Student: The target is the 2-oxoglutarate-dependent ethylene/succinate-forming enzyme from Pseudomonadota: MDIAAIPVIDIAGLGADPAAGAAVAAQMLAAAEATGFFYVRNHGVPQALIDSVFAMAADFFALPEAARRQVAVNPWHRGLVQAGEARMYAGARPDLKESFIWGLDSATDAAAPDAHGTPPNQWPQAPAGMRAAFTAYLDAANAVGWRLLRAFAASLGVAEDMFVRRIAHPTSRGSVIHYPPQPPDAAGDQFGVSPHTDWGCLTLLCQDATGGLEVRGHDGWVTAHPIPGTYVVNVGDLLARWSNDRFRSTPHRVVNRSGRQRLSCAVFVDPDRDTPIVPVTRPGEAARYEPVTCGAYVQSRFDAAFAYRQRADDQKAAG

The starting design is a 64-residue minibinder: MTKKQLKILWASHMAEYRRHLRLLAEHGGATPETEEAHRRYQKSADELFDAALEEQEAERRRRR

In silico complex, binder last:
């Protein structure tokens, strides 16, 4: 598949009149079938909220190690993942990034999931207001994601709420990601984030001006440049599965050789844990995948990822 | 709706899924038989989706 450019789609027409909405949905379908990547502009998330999240992320990552350790990632993958703690596959170099991961707040501040199964977040004492800003941001980005999923359903000719009709306790997560400067001559196989696909439905990415996001094309990697006022949106593996592979989930990576640090914020838009993911098919088309719940699918991906890490550790011990 | 009833419905849906795949392989595409199997598969998916939501709401009421 040749990628000439990643399209910019104006989504102001979603939720307006039916003709405007259909035109947006058609552009989204074309992008999803081609690369699974597109920019969206006029998404409606206030710039001031985005700016506050980035400012607070910068302050958080500048905290002393002792303060950062207080919010180390928990068993439900909420909190700080430090540089060198993650690998994308066995034999890969560690990614050059660190991240802070949060989701919807649980109903309590207990150390275990609440009655709805929502895991606890790990909120730091500083910067002040981080919990409120990050929660508001996740809600706003989720709302954009729901609008996009409705347009995708319409574009497939199915009920508009096919992908979102069961949203009560979504499993959406936010991740602010800090990439320290890397040397311009760093090894070709060392990345800010190694090549990967996203596991969920949609990712809404806001990146700073540094850039470094690349998407796998037919003949190599294509740069997804920062465009002010936009999100970069991509299809994840779960939505590709849900669309019976009509939508593509495309490998992407981050390479930061600018000599400057990079900040980005990703929101992973995902349905409730118990949502049945039954591939959407046309008459005469075989479903390519067995049905699975959202939660079971994500768990299987975590289990596979940790299995390769254990094998890598065993290899080091033997050597 | 109970967890046992939901599990039975999942099994029923999986049977419709497998039946549809088998008939597609036997008939080589869209025929009256495979279209009927597809409609049953889709209907069972909708029923499963609705049952999962109903069970989730009932379970949370029991915990409160």

Where do they meet?

Tutor: Two binder helices lie against target loops, around A115 and H116, R165 to H169, and D272 to T293. Every structure and outcome here is computed, not measured. Each mutant is compared with the template, the best design so far.

Student: In binder helix 1, H13 touches target V278 and P291, and Y17 touches target A287, Y289 and E290. What do H13Y and Y17M do together?

Tutor: The mutant ranks worse, with no reliable pose. A bulkier ring at 13 or the lost ring at 17 could be responsible.

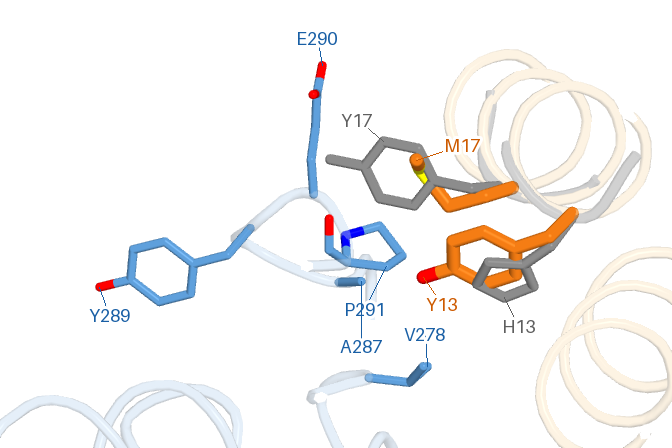
H13Y and Y17M overlaid on the earlier pose near target V278, A287 and P291, with old side chains gray, new ones orange and target residues blue. These views use one predicted model apiece and draw its polar contacts as dashes; only those that persist from model to model count as bonds in the text.

Student: In helix 2, A52 meets target P276, L53 meets target R166, and R63 grazes target A115. What about A52S, L53F and R63E?

Tutor: Predicted binding is essentially unchanged, so the template stays. S52 and F53 keep the same partners and E63 rests against A115, suggesting some tolerance at these positions.

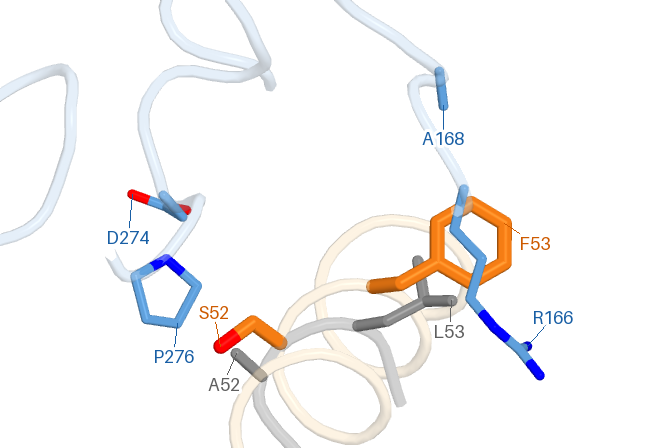
A52S and L53F beside target R166, A168 and P276.

Student: L48 lies against target P276, while R64, in the binder's tail, has no lasting contact. How do L48K and R64K fare?

Tutor: They underperform in silico, and the placement becomes uncertain. A charge beside the nonpolar proline ring is the likelier cause, though neither replacement appears alone.

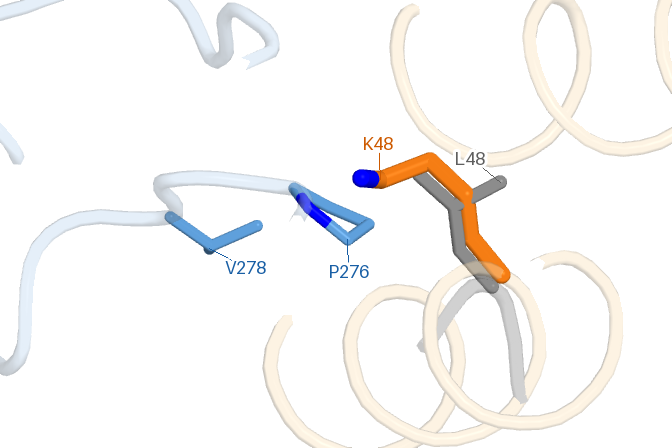
L48K overlaid on the earlier pose near target P276 and V278.

Student: W10 covers target P276, P291, V292 and T293. And W10Y?

Tutor: It ranks lower, without a dependable pose. Tyrosine probably cannot span that patch as tryptophan's double ring does.

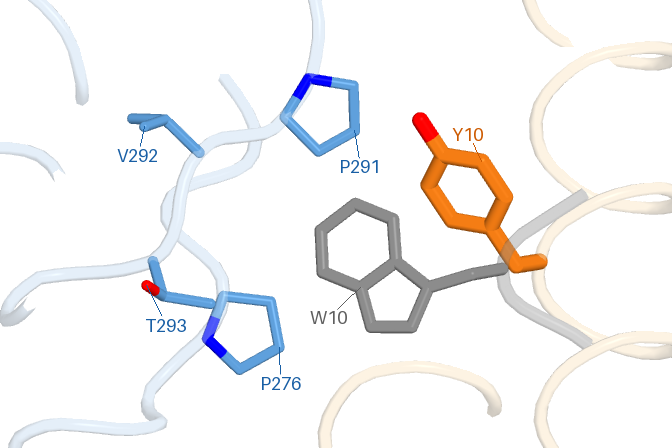
W10Y beside target P276, P291, V292 and T293.

Student: A45 sits against target V278, and D50 forms a salt bridge with target R166. What happens with A45R and D50N?

Tutor: The modelled interaction gets weaker, and no clear pose emerges. Arginine may crowd the valine, and asparagine gives up the charge pairing; either could matter.

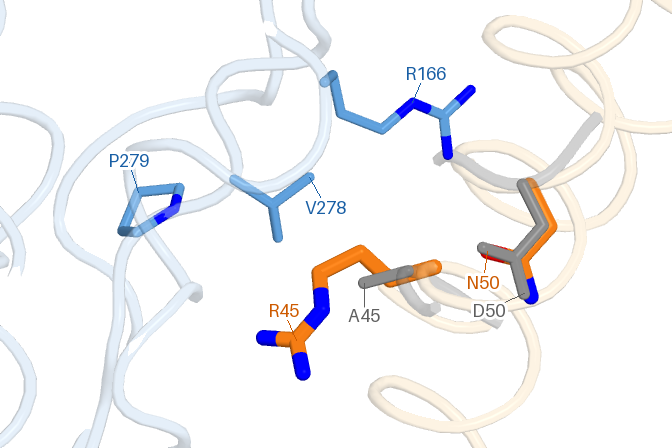
A45R and D50N overlaid on the earlier pose near target R166 and V278.

Student: R60 touches target H116 and hydrogen-bonds to it. What does R60Y do?

Tutor: It ranks far better and becomes the template. Y60 lies against target A115 and H116, and binder R63 settles onto A115. A flat, fairly rigid ring plausibly fits this loop better than a flexible charged chain, even without the hydrogen bond.

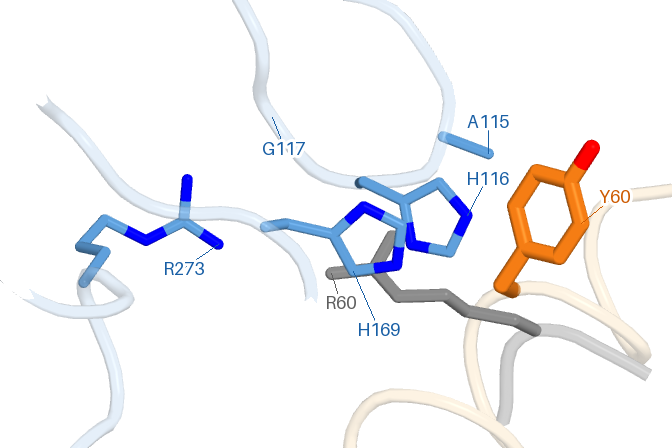
R60Y beside target A115, H116 and H169.

Student: With L53 on target R166 and Y60 on target A115 and H116, what about L53W and Y60H?

Tutor: Predicted binding is sharply reduced, and the pose is unresolved. Tryptophan may be too large, or histidine may cover less of the loop than tyrosine.

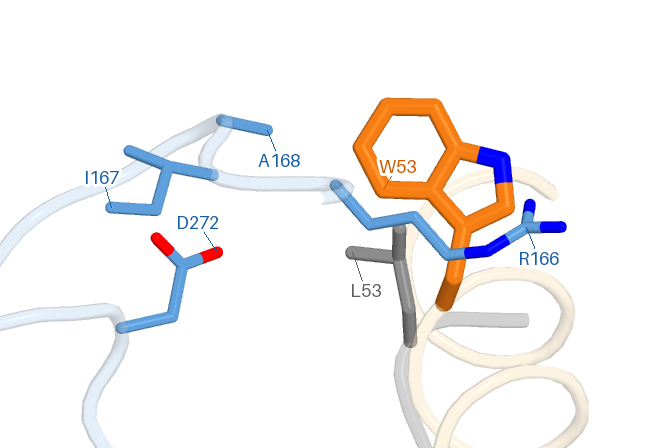
L53W beside target R166, A168 and D272.

Student: M14 rests on target E290 and P291. How does M14Q compare?

Tutor: It ranks far lower, with no trustworthy placement. Glutamine is similar in length but polar, so the proline probably favors a greasy neighbor.

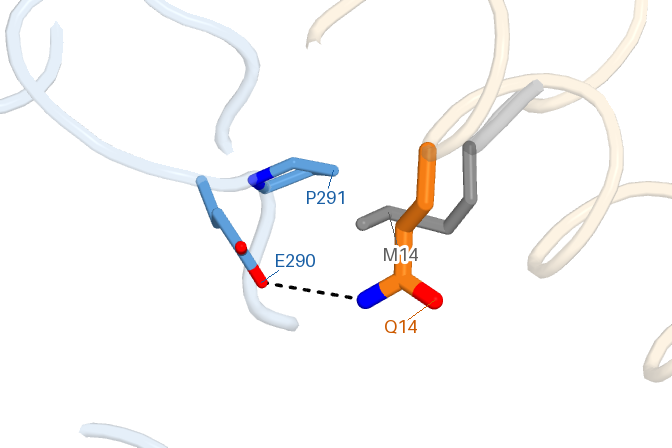
M14Q beside target E290 and P291.

Student: L24 touches target G284 and A286, D50 pairs with target R165 and R166, and A52 meets target P276. What of L24V, D50P and A52H?

Tutor: The mutant underperforms heavily in silico and has no settled pose. Proline removes the salt bridges and may bend helix 2, but the shorter valine or larger histidine could also contribute.

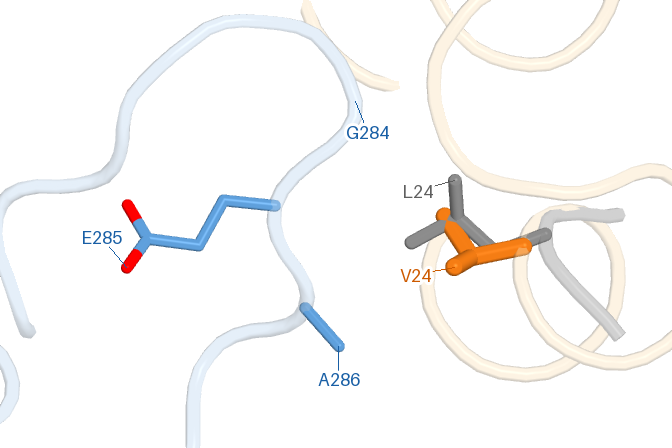
L24V overlaid on the earlier pose near target G284, E285 and A286.

Student: Y41 leans on target V278 and hydrogen-bonds to the backbone of target P279. And Y41H?

Tutor: The modelled interaction gets much weaker, leaving the pose uncertain. Histidine is probably too short to reach the backbone as tyrosine's hydroxyl does.

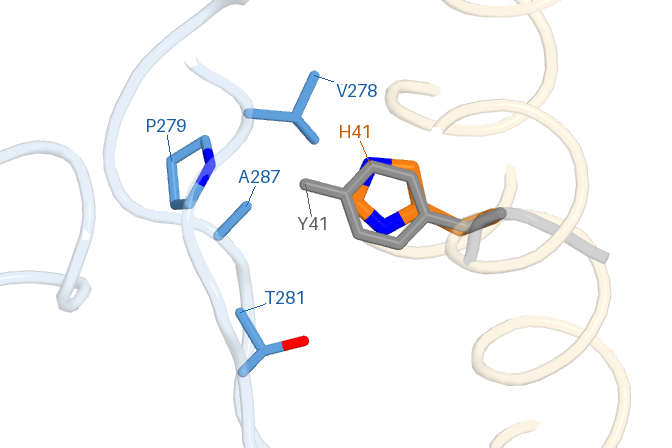
Y41H beside target V278, P279 and T281.

Student: L21 touches target A286, and F49 lies against target R166, T275 and P276. What do L21F and F49L give?

Tutor: A far worse ranking, and no reliable pose. One position gains a ring and the other loses one, and this mutant alone cannot say which matters.

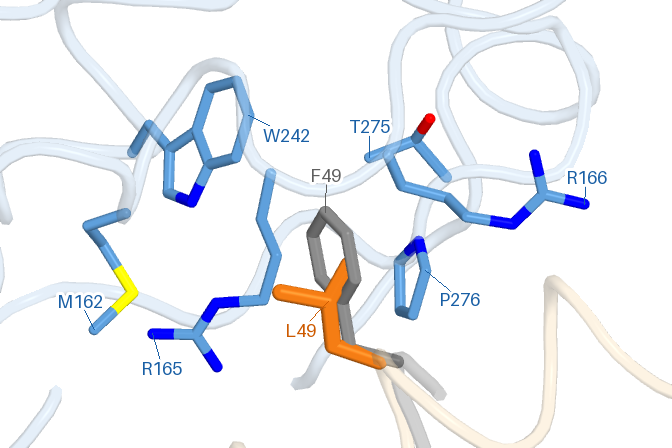
F49L beside target R165, R166, T275 and P276.

Student: Y17 spans target A287, Y289 and E290, and L24 meets target G284 and A286. How about Y17L and L24F?

Tutor: They rank much lower, with the placement unclear. Both mutants lacking Y17 fall behind, hinting that its ring matters, but each carries another replacement.

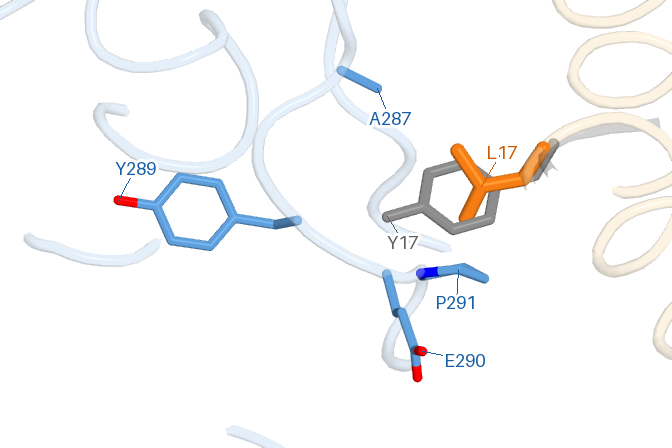
Y17L beside target A287, Y289 and E290.

Student: E57 only brushes target A168 and H169. What does E57Q do?

Tutor: Predicted binding is greatly reduced. Q57 still brushes A168, while binder D50 loses its packing against target R166 and binder R63 its hydrogen bond to the target A115 backbone. The charge may suit this arginine-bearing loop, but the contacts hardly explain so large a drop.

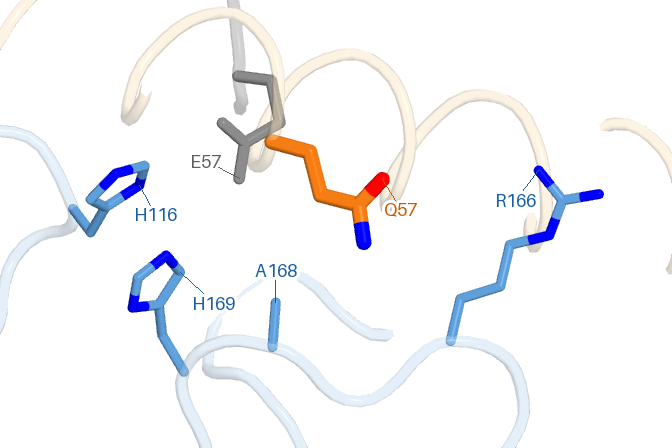
E57Q beside target R166, A168 and H169.

Student: L21 is still on target A286, and F49 on target R166, T275 and P276. What about L21Q with F49L?

Tutor: This pair strongly outperforms the template in silico and takes its place. Q21 touches target A286 and A287 and hydrogen-bonds to the A287 backbone. L49 lies against target R165 and R166, and binder Q56 gains a hydrogen bond to R166.

The mutant differs from L21F with F49L only at 21, so glutamine is clearly preferred to phenylalanine there, probably because its amide can bond to the exposed backbone. Whether F49L itself helps remains open.

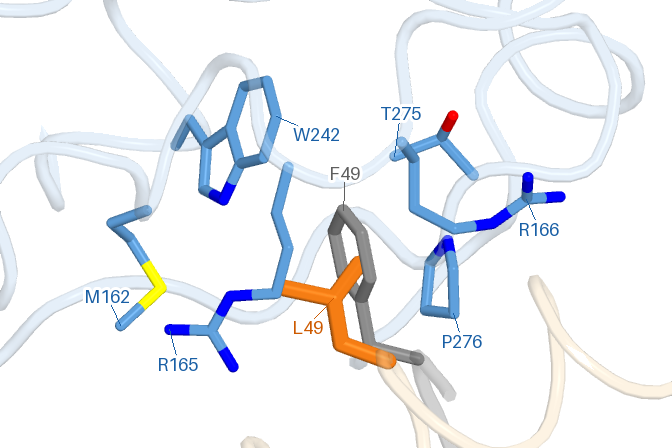
F49L beside target M162, R165, R166 and P276.

Student: L24 touches target G284 and A286, L53 touches target R166, and E55 has no steady partner. How do L24I, L53F and E55L fare?

Tutor: They rank higher, and all three enter the template. I24 adds target E285 to its contacts, F53 adds target A168, and L55 stays off the interface. Binder D50 also forms a salt bridge with target R166. Broader packing may explain the gain, but L53F also appeared in a mutant that ranked level, so no single replacement earns the credit.

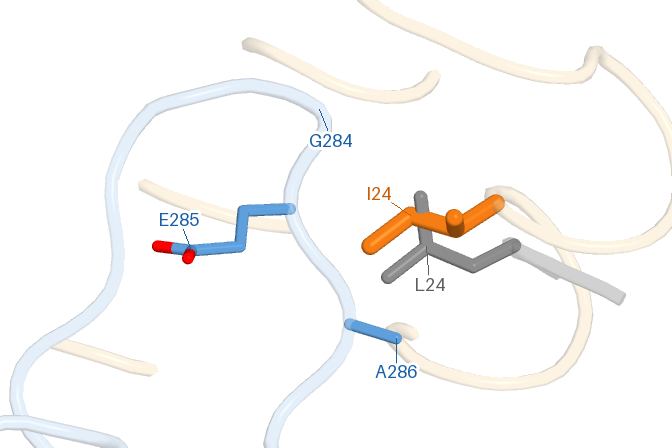
L24I beside target G284, E285 and A286.

Student: L48 rests on target P276, and E57 hydrogen-bonds to target H169 while sitting near the like-charged target D272. What happens with L48P and E57P?

Tutor: The ranking is about the same, and the template stays. P48 keeps P276, P57 touches target H116, and binder D50 loses its salt bridge with target R165. Relieving repulsion from D272 might offset the losses, but prolines usually strain a helix, and the contacts do not fully explain this tolerance.

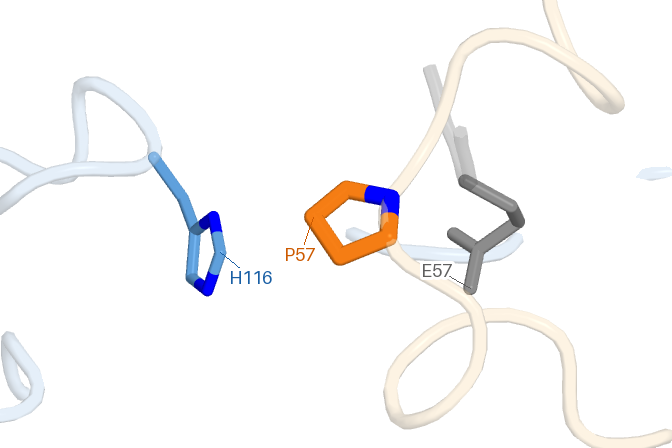
E57P beside target H116, with the old binder overlaid on the new pose.

Student: Which design is best overall?

Tutor: The one carrying L21Q, L24I, F49L, L53F, E55L and R60Y. It ranks far better than the start, and its interface is predicted with confidence.

Its sequence is: MTKKQLKILWASHMAEYRRHQRLIAEHGGATPETEEAHRRYQKSADELLDAAFELQEAEYRRRR

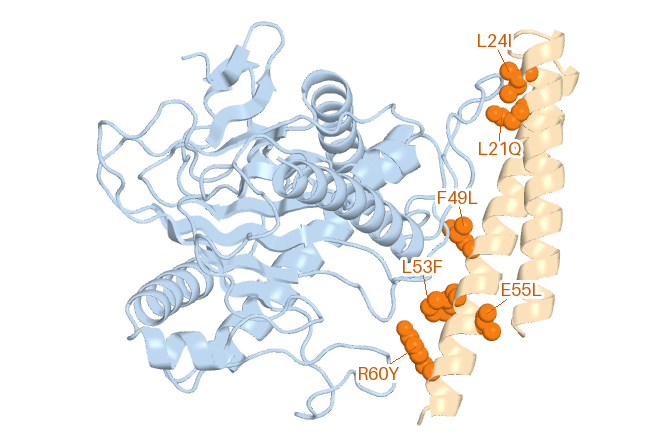
The final complex, with the target pale blue, the binder pale orange and side chains that differ from the start as orange spheres.

Student: So what does this target want from a binder?

Tutor: The predictions favor nonpolar cover for target P276 and P291, and hydrogen bonds to the loop backbone between them. Single replacements give the clearest evidence: keep binder W10 across both prolines, M14 on P291, and Y41 reaching the target P279 backbone. Near target H116, tyrosine at binder 60 is favored over arginine, and at binder 21, glutamine, bonding to target A287, is favored over phenylalanine.

Combined replacements more loosely support a ring at binder 17, a small residue at 45, and hydrophobic side chains at 24, 49 and 53. Binder D46 and D50 complement target R165 and R166 in the model.

The predictions argue against smaller rings at binder 10 and 41, a polar residue at 14, and perhaps positive charges at 45 and 48. They also disfavor glutamine at 57, although the tolerated proline suggests that an acid there is not always required.